Biochemist: The target is a DUF488 domain-containing protein: MIYTSYFAKLKELEKHNIIPISICGKTPDWYKGLQYKKLAPKYGFFMEWKKNHDNDYYIERFKVEVLDVLDATTVIKELNYLVPNVNGKDIALICYEKPSDFCHRYLVAEWLNQNGFQCEEWRRK

The starting antibody Fv, numbered sequentially along each chain, is: VH: EVQLVQSGAEVKKPGSSVKVSCKASGGTFRSSAISWVRQAPGQGLEWMGVISVRFGRTDYAQKFQGRVTITADESTSTAYMELSSLRSEDTAVYYCARKLRGEPFAYIVYWGQGTLVTVSS VL: NFMLTQPHSVSESPGKTVTISCTRSSGNIENYGVQWYQQRPGSAPTTVIYRNDKRPSGVPDRFSGSIDSSSNSASLTISGLKTEDEADYYCQSGNLLKRIIVFGGGTKLTVL

Backbone model:
Amino acid sequence: MIYTSYFAKLKELEKHNIIPISICGKTPDWYKGLQYKKLAPKYGFFMEWKKNHDNDYYIERFKVEVLDVLDATTVIKELNYLVPNVNGKDIALICYEKPSDFCHRYLVAEWLNQNGFQCEEWRRK
Amino acid sequence: EVQLVQSGAEVKKPGSSVKVSCKASGGTFRSSAISWVRQAPGQGLEWMGVISVRFGRTDYAQKFQGRVTITADESTSTAYMELSSLRSEDTAVYYCARKLRGEPFAYIVYWGQGTLVTVSS
Amino acid sequence: NFMLTQPHSVSESPGKTVTISCTRSSGNIENYGVQWYQQRPGSAPTTVIYRNDKRPSGVPDRFSGSIDSSSNSASLTISGLKTEDEADYYCQSGNLLKRIIVFGGGTKLTVL
Repeated sequence: MIYTSYFAKLKELEKHNIIPISICGKTPDWYKGLQYKKLAPKYGFFMEWKKNHDNDYYIERFKVEVLDVLDATTVIKELNYLVPNVNGKDIALICYEKPSDFCHRYLVAEWLNQNGFQCEEWRRK
Repeated sequence: EVQLVQSGAEVKKPGSSVKVSCKASGGTFRSSAISWVRQAPGQGLEWMGVISVRFGRTDYAQKFQGRVTITADESTSTAYMELSSLRSEDTAVYYCARKLRGEPFAYIVYWGQGTLVTVSS
Repeated sequence: NFMLTQPHSVSESPGKTVTISCTRSSGNIENYGVQWYQQRPGSAPTTVIYRNDKRPSGVPDRFSGSIDSSSNSASLTISGLKTEDEADYYCQSGNLLKRIIVFGGGTKLTVL
């Protein structure tokens, strides 16, 4: 199972044997876990977004510059390869923002689902 | 203050087209997204599509794909919705609606007054 | 695509509290933002809640919104009901990448 989550949930993910993989361009200095930067926003449009504060601009640029140049099957294979000794374990693609805030991880989740890979925000059951 | 003012009511014959206008004031038109939503008599709200003005990008509900065209004119701060091949079941009030500034297109907050389109022979 | 499910009707007496639910069929509801609209007969919709729990200027604080992640649902709560609150209420959400907007079927609130 592939989840999305955020850095504040790392301890809960660990408790549930869910392997975190950062999809941020830069992680917190204390984070020593796995990273997959092909799903990170590109610096150029990220910096423009910080100026214009337009989430529609961000969604369009992330689609064109990040998602449209990737193959979802290949991305899944690469993510699974990053996780040593993890046949059948769940992973979580993580970024900074809490669920109520806009974040590119939700675009990745939508993209994976559109390509036949189940992906959802992790919730404690 | 954000306002959306729509064109007046129209009566159309089956097979024709209608084009409803939505003039926006307040805020920055280029950074907005304008959705079109209709409501048949006694029915709920039904999303038709959206335009993101900055990119001219349109997205349509599957039901209306091929019949609806949404456009925007930045020089007049006006969005348009054109629905072709009209049928009696297209009789409805048509609303334009605008997203909240800075949020994704789906965060609709501002509504026009509505435009009644009646399709009858 | 996904659906938003609302009860068809709710009723309650003036001064009481009512809650209208909105359940999202797929995708985590908290990630997409939920809006709530009030529509009085013969009028355009007006926004009473945006982005899950925010009130536009001019909306009384007796209107509140919330999210329940475990049931994948949103709720509109109206306390201190007034006869003027009698209206249809719609929830709304969407997908961001696919750029789809979905309305709930609407809930008729009767104030008896």

All structures and binding outcomes here are computed rather than measured.

What does light-chain p.Asn95Glu do in CDR-L3?

Structural biologist: The predicted effect is neutral, so the starting design remains the template. Asparagine rests against target Glu110, while glutamate puts a like charge beside it, apparently at little net cost.

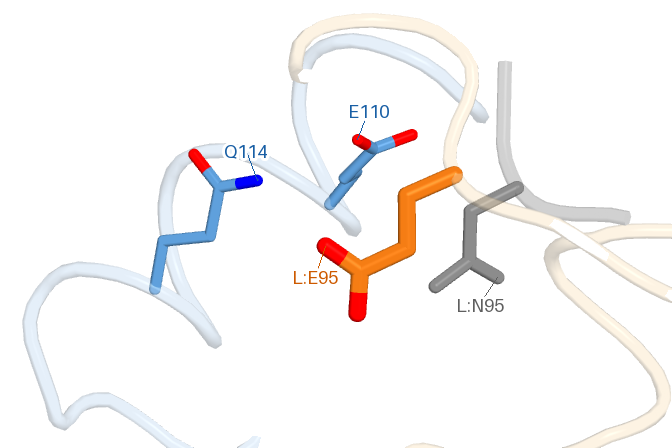
Light-chain p.Asn95Glu, with the old side chain gray, the new one orange, and target Glu110 and Gln114 blue. These views use one predicted model apiece and draw its polar contacts as dashes; the text follows the consensus of the predictions, so the two can differ.

Biochemist: And light-chain p.Asn28Leu, in CDR-L1?

Structural biologist: The modelled interface holds steady, and the template stays. Leucine trades a hydrogen bond to the backbone of target Glu121 for packing against Glu120, perhaps an even exchange.

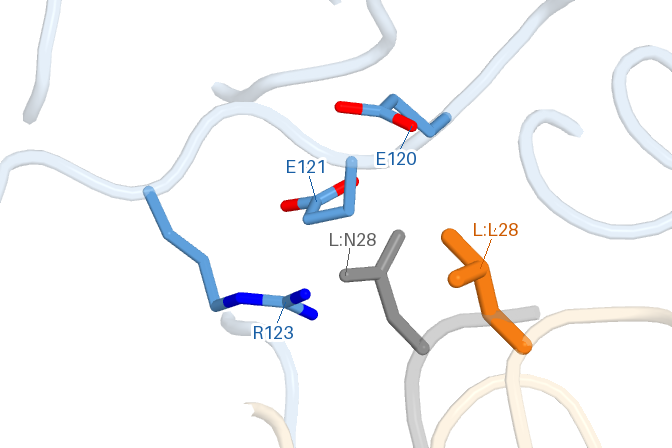
Light-chain p.Asn28Leu beside target Glu120, Glu121 and Arg123.

Biochemist: What about pairing light-chain p.Leu96Ile and p.Leu97Val in CDR-L3?

Structural biologist: The modelled interface deteriorates, so both leucines stay. Their replacements lose contact with target Lys63, Leu67, Phe102 and Trp111, and the loop's backbone hydrogen bonds to target Glu110 disappear. Beta-branched side chains may fit this largely hydrophobic surface poorly, though neither edit is tested alone.

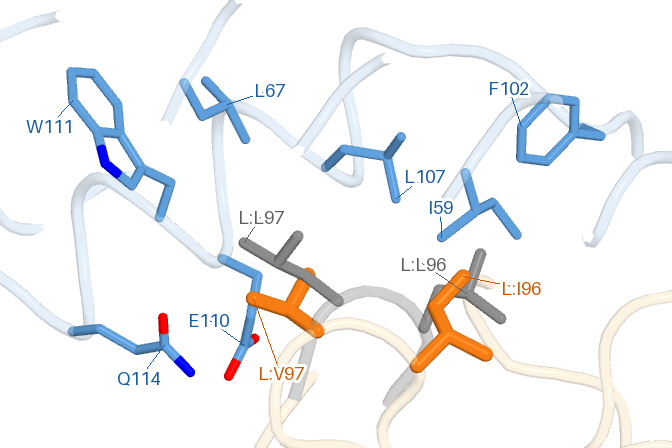
Light-chain p.Leu96Ile and p.Leu97Val among target Ile59, Leu67, Phe102, Leu107, Glu110 and Trp111.

Biochemist: How does heavy-chain p.Ser52Ile fare in CDR-H2?

Structural biologist: Its predicted effect is positive, and it enters the template. Serine only grazes target Asp56, whereas isoleucine packs against that helix residue. Salt bridges also appear from heavy-chain Lys99 to target Asp56 and from light-chain Arg99 to target Glu60. The extra bulk may settle the neighbouring loops against this acidic helix.

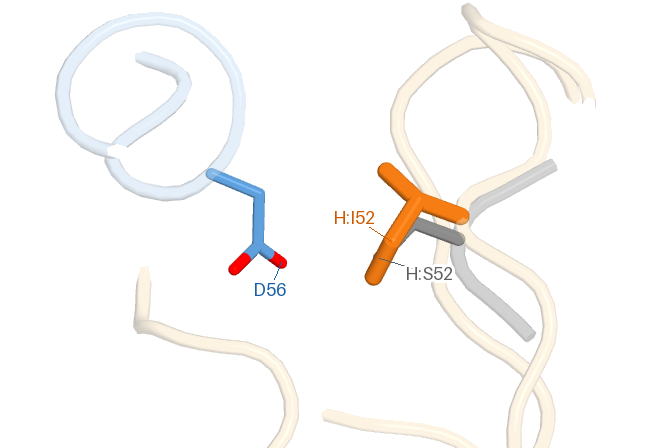
Heavy-chain p.Ser52Ile beside target Asp56.

Biochemist: What comes of light-chain p.Asn31Tyr in CDR-L1?

Structural biologist: The predicted effect is neutral, and the edit is left out. Tyrosine lies against target Tyr106, Ala109, Glu120 and Glu121, and hydrogen-bonds to Thr4 and the Glu121 backbone. A wider footprint does not necessarily make a better design.

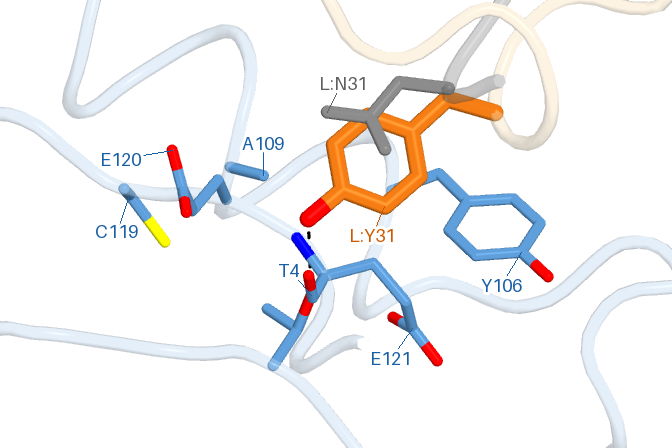
Light-chain p.Asn31Tyr among target Thr4, Tyr106, Ala109, Glu120 and Glu121.

Biochemist: Back in CDR-L3, what about light-chain p.Asn95Leu?

Structural biologist: The modelled interface improves, and leucine joins the template. Like asparagine, it contacts target Glu110, which now also accepts a hydrogen bond from light-chain Tyr32. A nonpolar neighbour may suit the glutamate's aliphatic stem while leaving its carboxylate available. The gain comes despite heavy-chain Arg57 approaching the like charge of target Lys63.

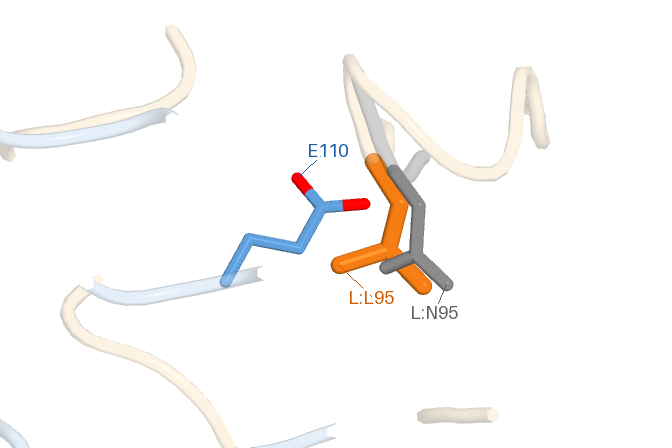
Light-chain p.Asn95Leu beside target Glu110.

Biochemist: The next step combines heavy-chain p.Leu100Lys in CDR-H3 with light-chain p.Asn28Thr. What happens?

Structural biologist: The predicted effect is positive, and both edits carry forward. Neither residue at heavy-chain position 100 touches the target consistently. Threonine keeps asparagine's hydrogen bond to the target Glu121 backbone but drops its contact with Glu120. Elsewhere, light-chain Asn31 and Arg51 gain hydrogen bonds to the backbones of target Pro99 and Ser100, respectively, while light-chain Leu96 leaves target Phe102. Neither edit can be credited separately.

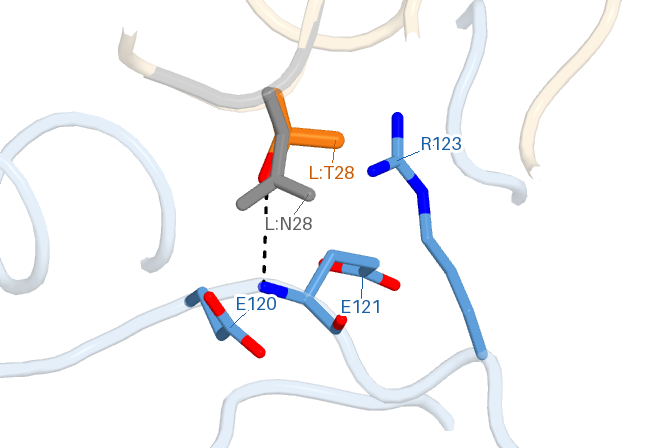
Light-chain p.Asn28Thr beside target Glu120, Glu121 and Arg123.

Biochemist: And heavy-chain p.Pro104Leu with p.Phe105Leu, in CDR-H3?

Structural biologist: The modelled interface deteriorates sharply, so the template stands. Proline's packing against target Asn55 and Ile59 gives way to a leucine contact with Phe102. Heavy-chain position 105 loses its backbone hydrogen bond to target Asp56, and heavy-chain Gly102 loses one to target Asn55. Together, the edits probably disturb the loop's shape.

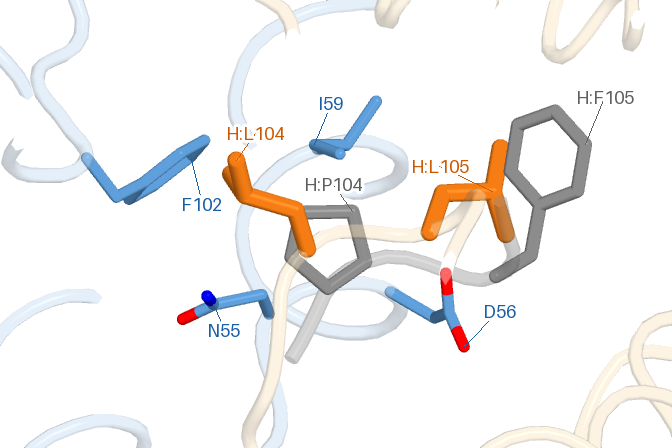
Heavy-chain p.Pro104Leu and p.Phe105Leu near target Asn55, Asp56, Ile59 and Phe102.

Biochemist: What does heavy-chain p.Phe55Arg do in CDR-H2?

Structural biologist: It has a negative predicted effect and is set aside. Phenylalanine lies against target Tyr57 and Glu60, while arginine gives up that packing and sits near target Arg61. Even this acidic helix has a positive spot, which may repel it.

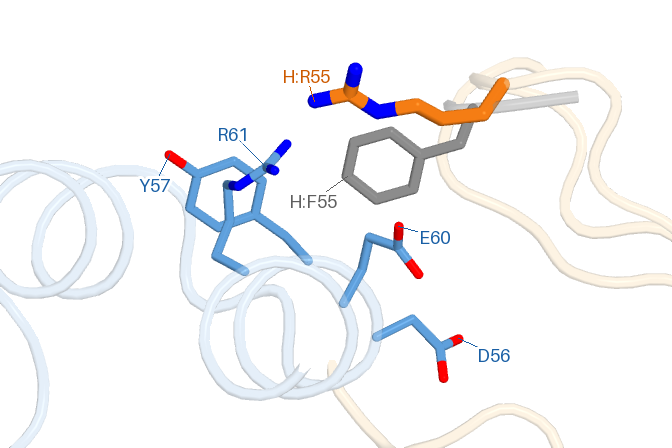
Heavy-chain p.Phe55Arg near target Tyr57, Glu60 and Arg61.

Biochemist: How about heavy-chain p.Pro104Phe on its own?

Structural biologist: The modelled interface deteriorates, and proline stays. Phenylalanine keeps the contacts with target Asn55 and Ile59 and adds Phe102, but light-chain Asn31 and Tyr32 lose their hydrogen bonds to the target. Proline's compact, rigid ring may matter more than extra packing.

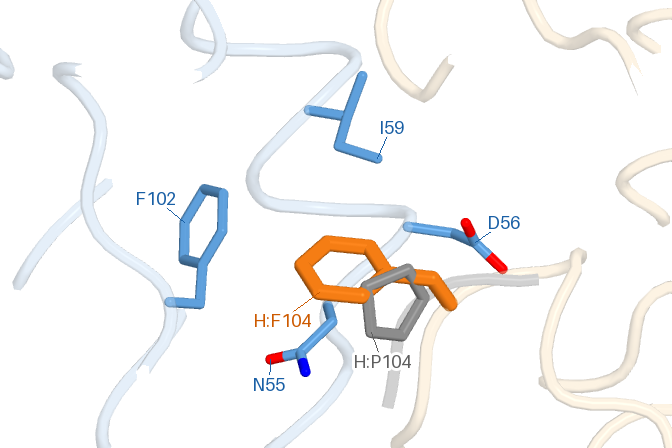
Heavy-chain p.Pro104Phe near target Asn55, Ile59 and Phe102.

Biochemist: What follows from light-chain p.Thr28Lys?

Structural biologist: The predicted effect is negative, so threonine remains. Lysine forms a salt bridge with target Glu120 but abandons the Glu121 backbone. Light-chain Asn31 and Tyr32 lose hydrogen bonds, and light-chain Arg51 loses its salt bridge to target Asp101. The new charge pair apparently cannot make up for these losses.

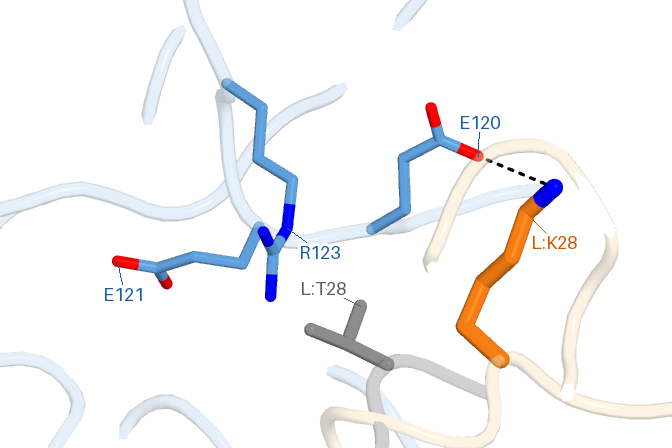
Light-chain p.Thr28Lys beside target Glu120, Glu121 and Arg123.

Biochemist: And heavy-chain p.Gly102Asn in CDR-H3, together with light-chain p.Arg99Gln in CDR-L3?

Structural biologist: That step has a strongly negative predicted effect, and neither edit is kept. Glycine hydrogen-bonds to target Asn55 through its backbone, whereas asparagine merely brushes that region. Glutamine cannot preserve arginine's salt bridge to target Glu60, and heavy-chain Lys99 loses its own to target Asp54. Either edit, or both, could be responsible.

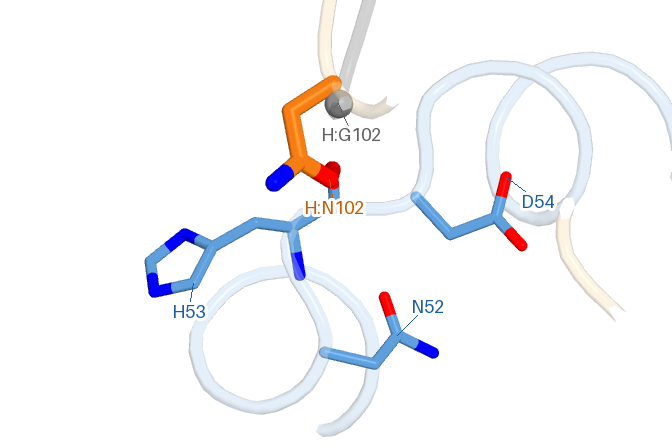
Heavy-chain p.Gly102Asn near target Asn52, His53 and Asp54.

Biochemist: What about heavy-chain p.Gly102Val alone?

Structural biologist: The modelled interface deteriorates severely, so glycine stays. Valine retains a hydrogen bond to target Asn55 but loses the backbone-to-backbone pairing. Heavy-chain Pro104 also leaves target Ile59, and heavy-chain Phe105 loses its hydrogen bond to target Asp56. The loop probably needs glycine's small size or backbone freedom to approach the helix.

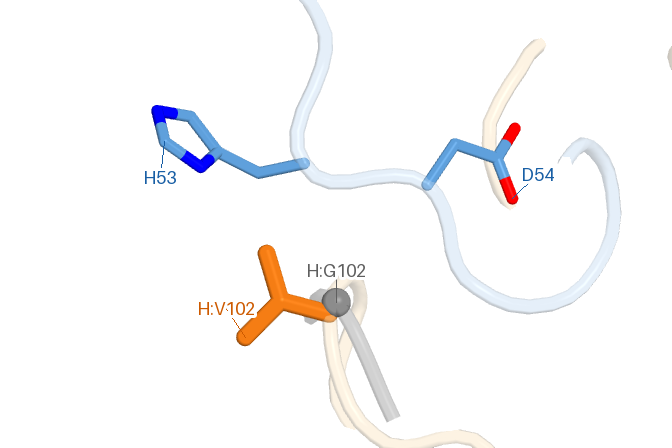
Heavy-chain p.Gly102Val near target His53 and Asp54.

Biochemist: How does light-chain p.Thr28His compare with the template?

Structural biologist: Its predicted effect is negative, and it is dropped. Histidine hydrogen-bonds to target Glu120 instead of the Glu121 backbone, with the same losses elsewhere as lysine. Since leucine gives up that backbone bond without penalty in the starting design, those wider losses may be what counts.

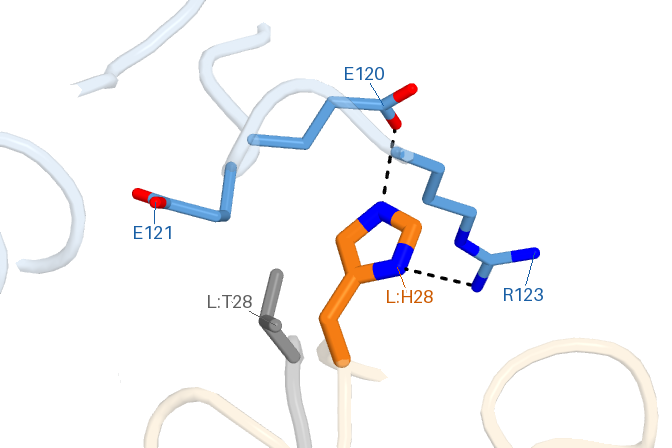
Light-chain p.Thr28His beside target Glu120, Glu121 and Arg123.

Biochemist: And light-chain p.Lys98His, in CDR-L3?

Structural biologist: The predicted effect is neutral, leaving the template unchanged. Histidine preserves the backbone hydrogen bond to target Glu110, adds one from its side chain, and touches Gln114. Light-chain Arg51 loses its bonds to target Ser100 and Asp101, possibly cancelling the gain.

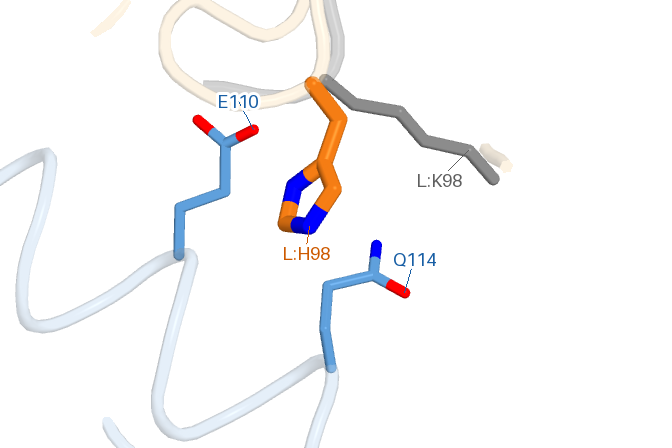
Light-chain p.Lys98His beside target Glu110 and Gln114.

Biochemist: What happens with heavy-chain p.Ile52His and p.Arg54Lys in CDR-H2?

Structural biologist: The modelled interface deteriorates, and neither is adopted. Histidine still meets target Asp56, but lysine keeps neither arginine's salt bridge to target Asp54 nor its packing against Tyr57. Arginine's reach and flat guanidinium group may matter, though this step cannot separate the edits.

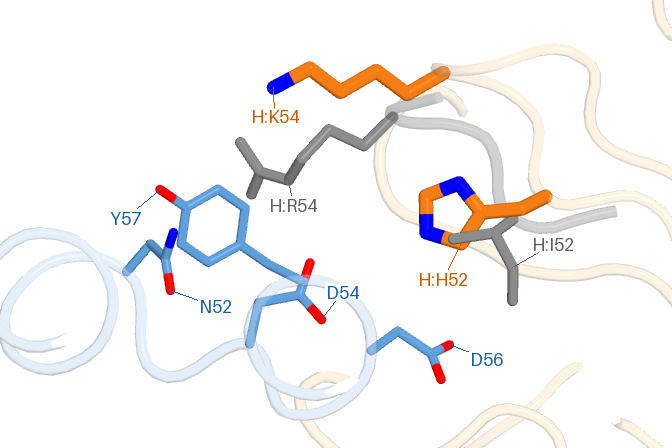
Heavy-chain p.Ile52His and p.Arg54Lys near target Asp54, Asp56 and Tyr57.

Biochemist: What does light-chain p.Leu95Asp do?

Structural biologist: The predicted effect is negative, so leucine is retained. Aspartate still touches target Glu110 but brings a like charge, and light-chain Tyr32 loses its hydrogen bond there. Because glutamate at this position is no worse than asparagine, losing leucine's nonpolar surface may matter more than repulsion.

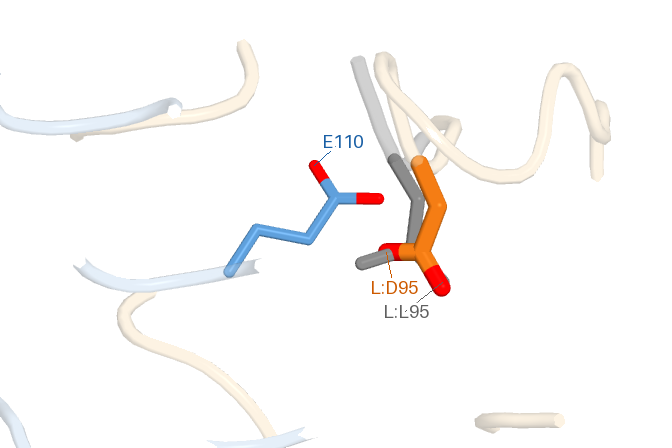
Light-chain p.Leu95Asp beside target Glu110.

Biochemist: Which design comes out best overall?

Structural biologist: The one with heavy-chain p.Ser52Ile and p.Leu100Lys plus light-chain p.Asn28Thr and p.Asn95Leu. Its modelled interface improves greatly on the start and is predicted with confidence.

Its sequence is: VH: EVQLVQSGAEVKKPGSSVKVSCKASGGTFRSSAISWVRQAPGQGLEWMGVIIVRFGRTDYAQKFQGRVTITADESTSTAYMELSSLRSEDTAVYYCARKKRGEPFAYIVYWGQGTLVTVSS VL: NFMLTQPHSVSESPGKTVTISCTRSSGTIENYGVQWYQQRPGSAPTTVIYRNDKRPSGVPDRFSGSIDSSSNSASLTISGLKTEDEADYYCQSGLLLKRIIVFGGGTKLTVL

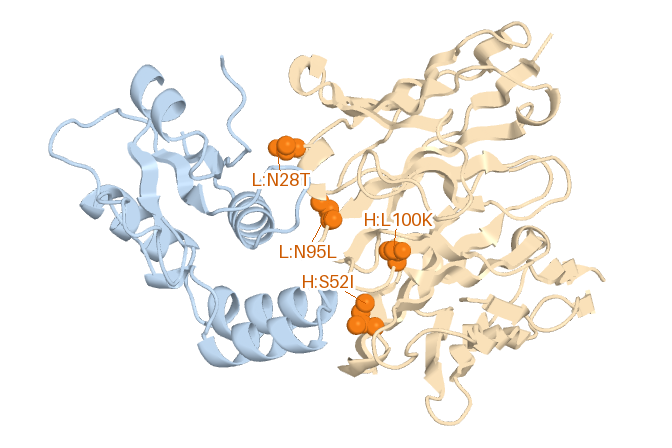
The final complex, with the target pale blue, the binder pale orange, and side chains that differ from the start as orange spheres.

Biochemist: So what does this target want from a binder?

Structural biologist: Along target Asp54 to Glu60, the predictions favor positive partners at heavy-chain Arg54, Arg57 and Lys99 and light-chain Arg99, with nonpolar packing from heavy-chain Ile52 and Phe55. They also favor heavy-chain Gly102 and Pro104, which appear to shape CDR-H3 for backbone hydrogen bonding.

Around target Glu110 and the adjoining hydrophobic surface, they favor leucines at light-chain positions 95 to 97, with hydrogen bonds from the CDR-L3 backbone and light-chain Tyr32. Beside target Glu121, the small, polar light-chain Thr28 is preferred to lysine or histidine.

They argue against added bulk at heavy-chain positions 102 and 104, arginine near target Arg61, aspartate in place of light-chain Leu95, and paired beta-branched residues at light-chain positions 96 and 97. Extra local contacts tend to bring no predicted benefit when bonds elsewhere in the interface are lost.